Designing a minibinder against a bacterial DUF4143 domain-containing protein

Target sequence: MEWLQNAGIVNVCYGLENLELPLKGNYDPKQYKLYYKDIGLLIASLDREAQDDLRSNNNLGTYKGALYENIVGDMLVKQGYDLYFYRQDKLSIEMDFFVRNADSLIPVEVKANNSVSPSLNKLVKPDNKYSDIRFGIKLCAANIGFNGSILTLPYFTTFMLRRFLKERVMG

Starting binder, 84 residues: GELEFTEDEKKEIREYYKEPIFELVQSFRERVKKGSKNAERLKEFFRRFPEFKNINREELSAYLDEKSLQDLFDYRVLMLANAN

A model of the two together, with the target as the first chain:
Amino acid sequence: MEWLQNAGIVNVCYGLENLELPLKGNYDPKQYKLYYKDIGLLIASLDREAQDDLRSNNNLGTYKGALYENIVGDMLVKQGYDLYFYRQDKLSIEMDFFVRNADSLIPVEVKANNSVSPSLNKLVKPDNKYSDIRFGIKLCAANIGFNGSILTLPYFTTFMLRRFLKERVMG
Amino acid sequence: GELEFTEDEKKEIREYYKEPIFELVQSFRERVKKGSKNAERLKEFFRRFPEFKNINREELSAYLDEKSLQDLFDYRVLMLANAN
Repeated sequence: MEWLQNAGIVNVCYGLENLELPLKGNYDPKQYKLYYKDIGLLIASLDREAQDDLRSNNNLGTYKGALYENIVGDMLVKQGYDLYFYRQDKLSIEMDFFVRNADSLIPVEVKANNSVSPSLNKLVKPDNKYSDIRFGIKLCAANIGFNGSILTLPYFTTFMLRRFLKERVMG
Repeated sequence: GELEFTEDEKKEIREYYKEPIFELVQSFRERVKKGSKNAERLKEFFRRFPEFKNINREELSAYLDEKSLQDLFDYRVLMLANAN
């Protein structure tokens, strides 16, 4: 794993044990996901059935989600973020990424379309137990929007997310 | 909602994607011209986006908005899958 990261082939995303700041104090280095820096490598790594589905425009929602997650991960790393995720089966929470600003832990979910986000809703609801989480981000195929708890952004704007949060969200 | 990107943000988004998209379009033109692998799929790109058949870099920048980028990005992912 470290060899692949050092060779510039993959980005590593570590699992958080606790949803609180600081991020580096709350992750498990043995719990990780790998993303490719080059999306062409991801596509080449798929089995023949998956490649045929993509080529035939079949089941695109499934494959688009994985592709977008990988692309978003690389865009986040290029802005200087370390990648963290969270999965807790007992709570039925799965969150693709977490980033931070000065005082907030920010969940980031990548969706192929603008569908319901149960995990994100659980993390940002008014009576949640996560004192460091003040809002969340949904990256999907939708116009920019904010409903008081979830900031929705088109996923192709991820390249400027860190500055957007600093300038528009004051963190 | 009422939240919108500023004009500076929209300009930055266009500038970020202008060159990568232009290079992709040029690659598609060349592959169609040579009859390369997947040429028929690439011809469908130009049927979907006829304005890109002869567009230059400056004209491309004028066409890039959030909807165009969303459509192109979705189609780009499909075309990358077919390039392998």

The site on the target is largely hydrophobic. At the start, binder F5 lies among target I144, L153, P154, T157, M160 and F164. Binder helix 1 covers target F156 and F159 and forms salt bridges with target R163 and R168, while helix 4 runs past target Y155 and Y68 toward L54.

All structures and binding outcomes here come from computation, not from experiment. Each candidate is made from, and compared with, the best design so far, called the parent. Edits are always to the binder.

1. What does E12N + F73Y do? Prediction: a large loss, with no reliable placement of the binder. In the parent, binder E12 on helix 1 touches target F159 and pairs with target R163, and binder F73 on helix 4 meets target Y68, I71 and Y155. Asparagine removes the charge, and tyrosine brings a hydroxyl into mostly nonpolar surroundings. Either could be costly.

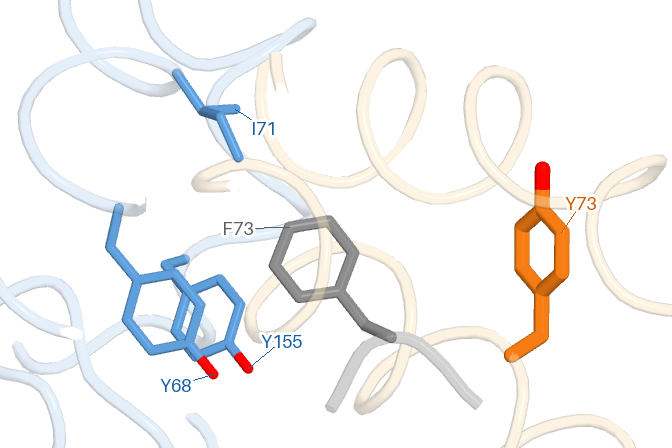
F73Y overlaid on the parent's pose, with the old side chain gray, the new one orange, and target Y68, I71 and Y155 blue. The close-ups each come from a single predicted structure, whose polar contacts are dashed; the text follows the consensus of the predictions, so the two can differ.

2. How does A81I fare? Prediction: it ranks better. On helix 4, binder A81 contacts only target L54, whereas isoleucine reaches target I43 as well. The larger branched side chain probably fills hydrophobic space that alanine leaves open. This candidate becomes the parent.

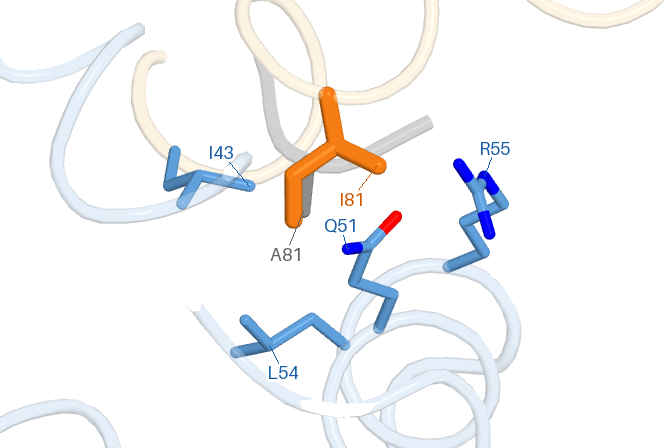
A81I beside target I43, Q51, L54 and R55.

3. What follows from L3Q + I81V? Prediction: it ranks far worse, and its position on the target is uncertain. The parent's L3, in the N-terminal loop, rests against target I144 and G145, and its I81 against target I43 and L54. Glutamine is polar and valine is shorter, so both nonpolar contacts may suffer.

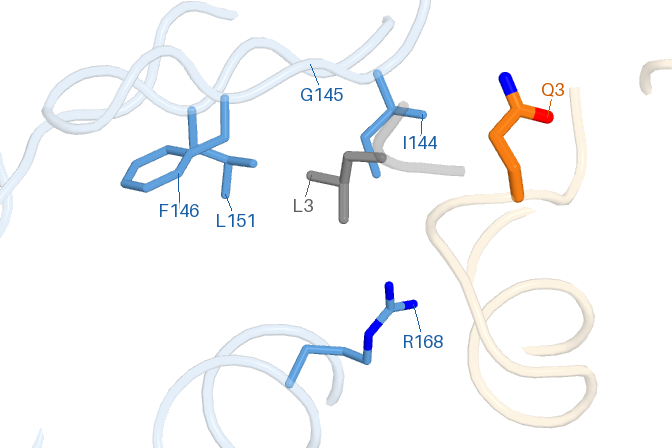
L3Q overlaid on the parent's pose, near target I144, G145 and F146.

4. What happens with F5Q + F73R? Prediction: a large loss, leaving no dependable model of the complex. In the parent, loop residue F5 occupies the patch around target L153 and F164, and binder F73 meets target Y68, I71, Y155 and F156. An amide and a positive charge are probably poor substitutes for rings in such hydrophobic places.

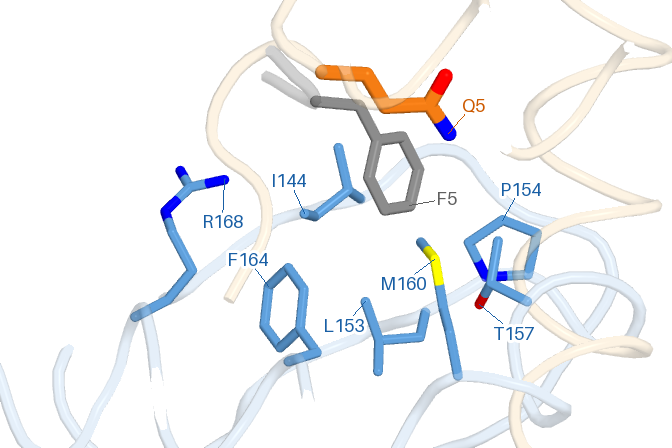
F5Q overlaid on the parent's pose, among target I144, L153, P154 and F164.

5. How does F5Y + R41L compare? Prediction: it ranks worse, and the binder sits differently. Binder Y5 touches target F146 and S149 instead of the patch that F5 fills. On helix 2, binder R41 donates a hydrogen bond to the backbone of target R55, while leucine makes no lasting contact. The added hydroxyl, the missing hydrogen bond or both may be responsible.

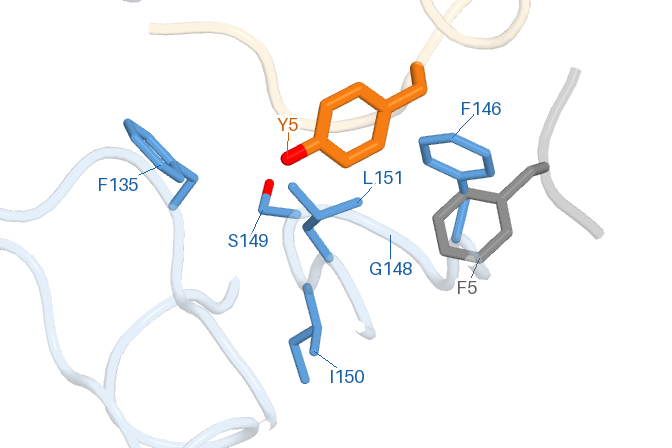
F5Y near target F146 and S149, with the parent overlaid on the candidate's pose.

6. What about F5L + R41H? Prediction: it ranks far worse and cannot be placed with confidence. Leucine keeps binder position 5 hydrophobic but lacks the broad ring that spans target I144 to F164. Histidine may be too short to replace arginine's hydrogen bond to target R55. The two effects cannot be separated here.

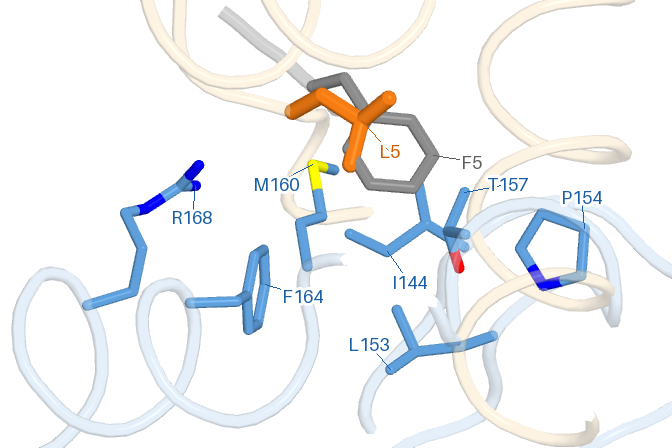
F5L overlaid on the parent's pose, among target I144, L153, M160 and F164.

7. Where does Y16L rank? Prediction: far worse than the parent. Binder Y16 on helix 1 lies against target F159, but leucine meets target F164 and E167 in a shifted pose. Binder L3 also loses target I144, and binder F5 loses target L153 and P154. Since this is a single edit, it suggests that the aromatic contact helps hold both helix and loop in register.

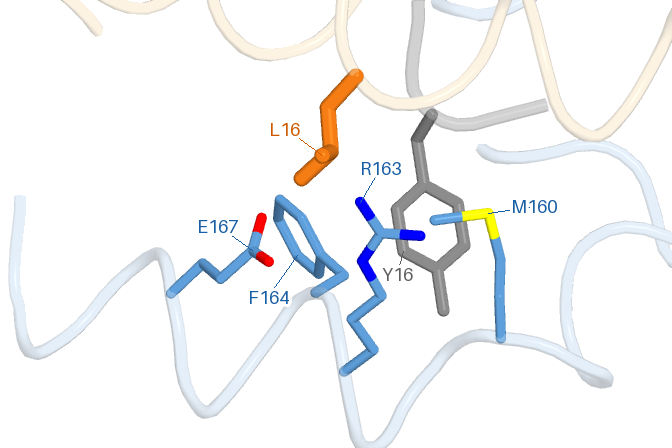
Y16L near target F164 and E167, with the parent overlaid on the candidate's pose.

8. What is the effect of L24Y + M79F? Prediction: a large loss. Neither binder L24 on helix 1 nor M79 on helix 4 contacts the target consistently in the parent. The new Y24 reaches target F156, binder F79 still has no stable partner, and the pose shifts. The bulkier rings might disturb the binder's own packing, but the contacts alone do not explain the result.

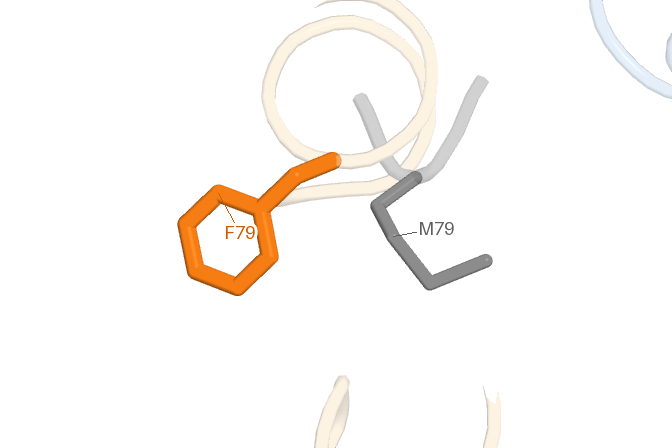
M79F, with no target residue near enough to draw.

9. How does F5L + I81A turn out? Prediction: it ranks far worse, with no trustworthy pose. Alanine undoes the edit that reaches target I43 in candidate 2, and leucine again removes the ring facing target L153 and P154. Reduced hydrophobic coverage at both ends of the interface is a plausible cause.

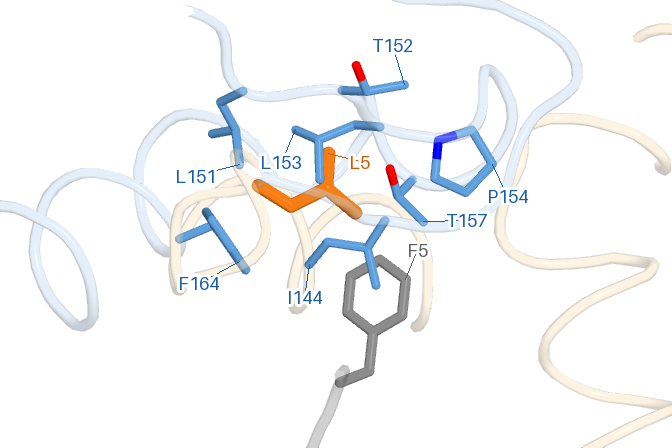
F5L overlaid on the parent's pose, near target I144, L153, P154 and F164.

10. What does E4D do? Prediction: it ranks about the same, and the parent stays. Both glutamate and aspartate at this binder loop position make a backbone hydrogen bond to target R168. A main-chain contact should depend little on side-chain length, and the negative charge is preserved.

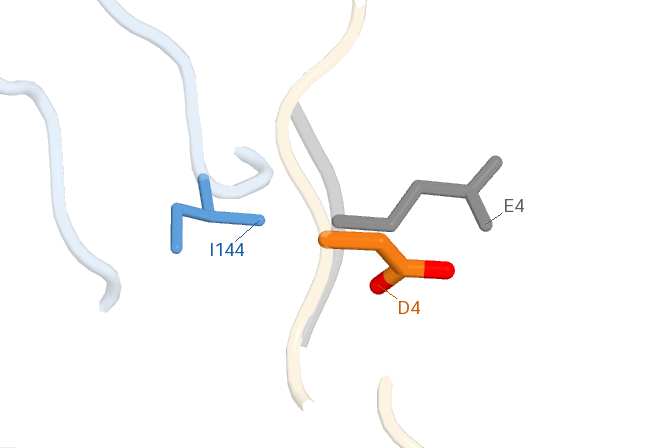
E4D with target I144.

11. How does F73Y fare alone? Prediction: it ranks worse. Binder Y73 keeps contact with target Y68 and Y155 but loses target I71 and F156, suggesting that the hydroxyl keeps the ring from seating fully. The predicted loss is smaller than in candidate 1, which hints that E12N also matters there, although the parents differ.

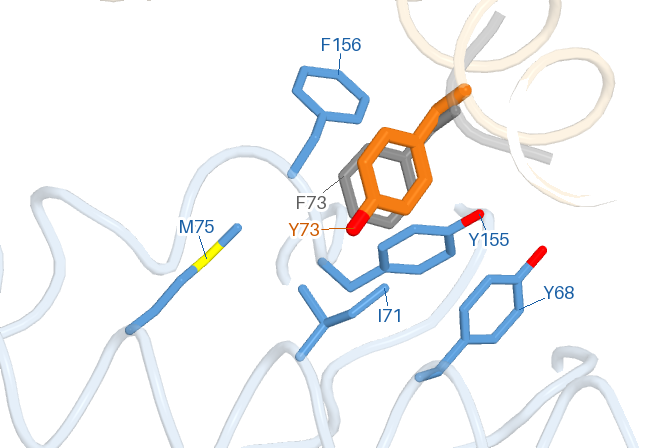
F73Y among target Y68, I71, M75, Y155 and F156.

12. What comes of F5M + E12F? Prediction: a large loss, and no clear binding pose emerges. Flexible methionine replaces the binder's ring in the patch around target L153. Phenylalanine at binder position 12 could in principle lie against target F159, but it cannot form the salt bridge to target R163. Being hydrophobic is apparently not enough for at least one of these positions.

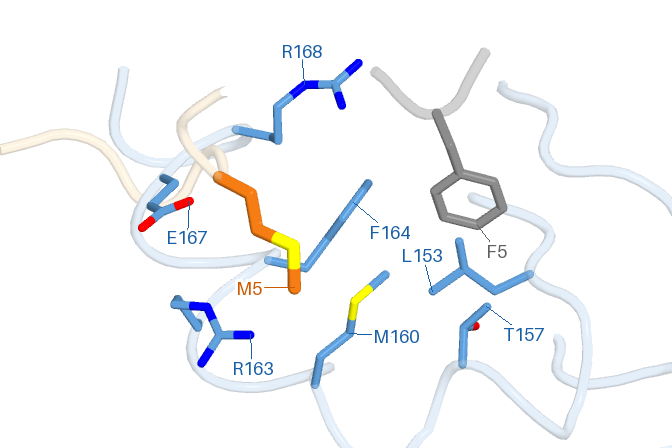
F5M overlaid on the parent's pose, near target L153, T157, M160 and F164.

13. Where does R76Y + N82F rank? Prediction: better than the parent. Both edits lie on helix 4. Binder position 76 has no persistent target contact before or after, while binder F82 lies against target R55, which asparagine only grazes. Elsewhere, binder Y17 gains target M75, binder E66 loses target F156, and binder R41 rests against target R55 despite their like charges. An aromatic ring suits arginine's flat, charged group and may explain the predicted gain, but neither edit is tested alone. Both are carried forward in the new parent.

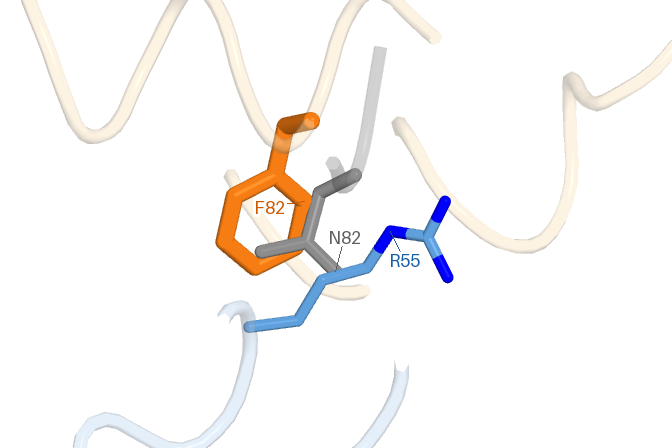
N82F beside target R55.

14. What happens with I81A + F82N? Prediction: it ranks far worse and adopts another pose. The parent's I81 contacts target I43, L54, R55 and L67, with a backbone hydrogen bond to R55, whereas alanine merely brushes target I39 and I43. Binder N82 retains only a faint contact with target R55. Together, the two large side chains appear to anchor the end of helix 4.

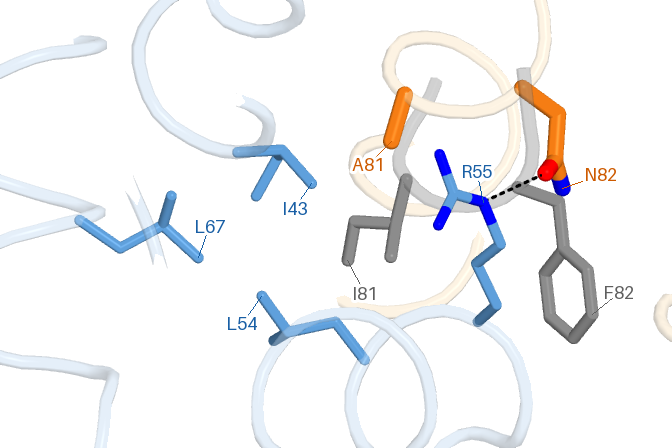
I81A + F82N with target I43, L54, R55 and L67.

15. How does F5L + R41I compare? Prediction: a large loss, with a displaced binder. Binder L5 touches target F146 rather than the patch around target L153, and binder I41 gives up arginine's contact with target R55. Binder Y17 also loses target M75, while binder R48 loses its hydrogen bond, and I81 its packing, to target R55. The missing ring may again contribute, but so may R41I.

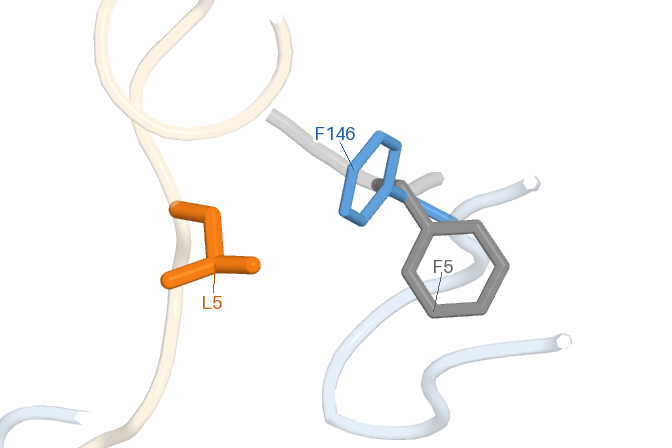
F5L near target F146, with the parent overlaid on the candidate's pose.

The best design is candidate 13, which carries A81I + R76Y + N82F. It is predicted to bind far better than the start, and its interface is modelled with confidence.

Final sequence: GELEFTEDEKKEIREYYKEPIFELVQSFRERVKKGSKNAERLKEFFRRFPEFKNINREELSAYLDEKSLQDLFDYYVLMLIFAN

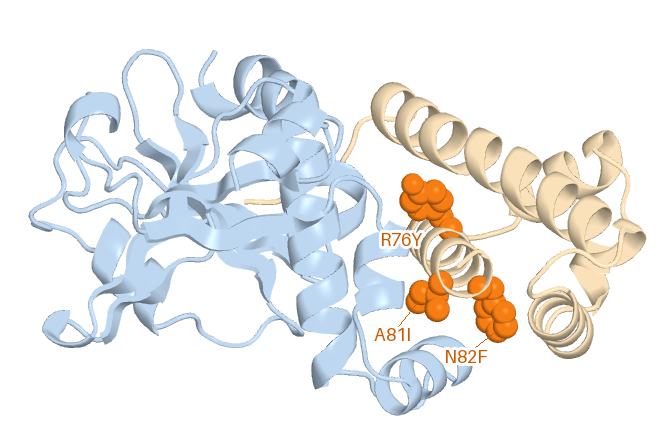
The whole final complex, with the target pale blue, the binder pale orange, and the side chains from A81I + R76Y + N82F as orange spheres.

For this target, the predictions favor phenylalanine at binder position 5, against the patch formed by target I144, L153, P154 and F164. Every candidate that replaces it ranks worse, though each also carries a second edit. Single edits give firmer support to tyrosine over leucine at binder 16, beside target F159, to phenylalanine over tyrosine at binder 73, beside target Y68 and F156, and to isoleucine over alanine at binder 81, beside target I43 and L54.

More tentatively, they favor an aromatic ring at binder 82 against target R55, leucine at binder 3, and an acidic side chain at binder 12 facing target R163. Binder position 4 accepts either acid. The changes to avoid, by these predictions, are shrinking the hydrophobic anchors, putting polar or charged groups into the nonpolar patches, and enlarging binder positions 24 and 79 together.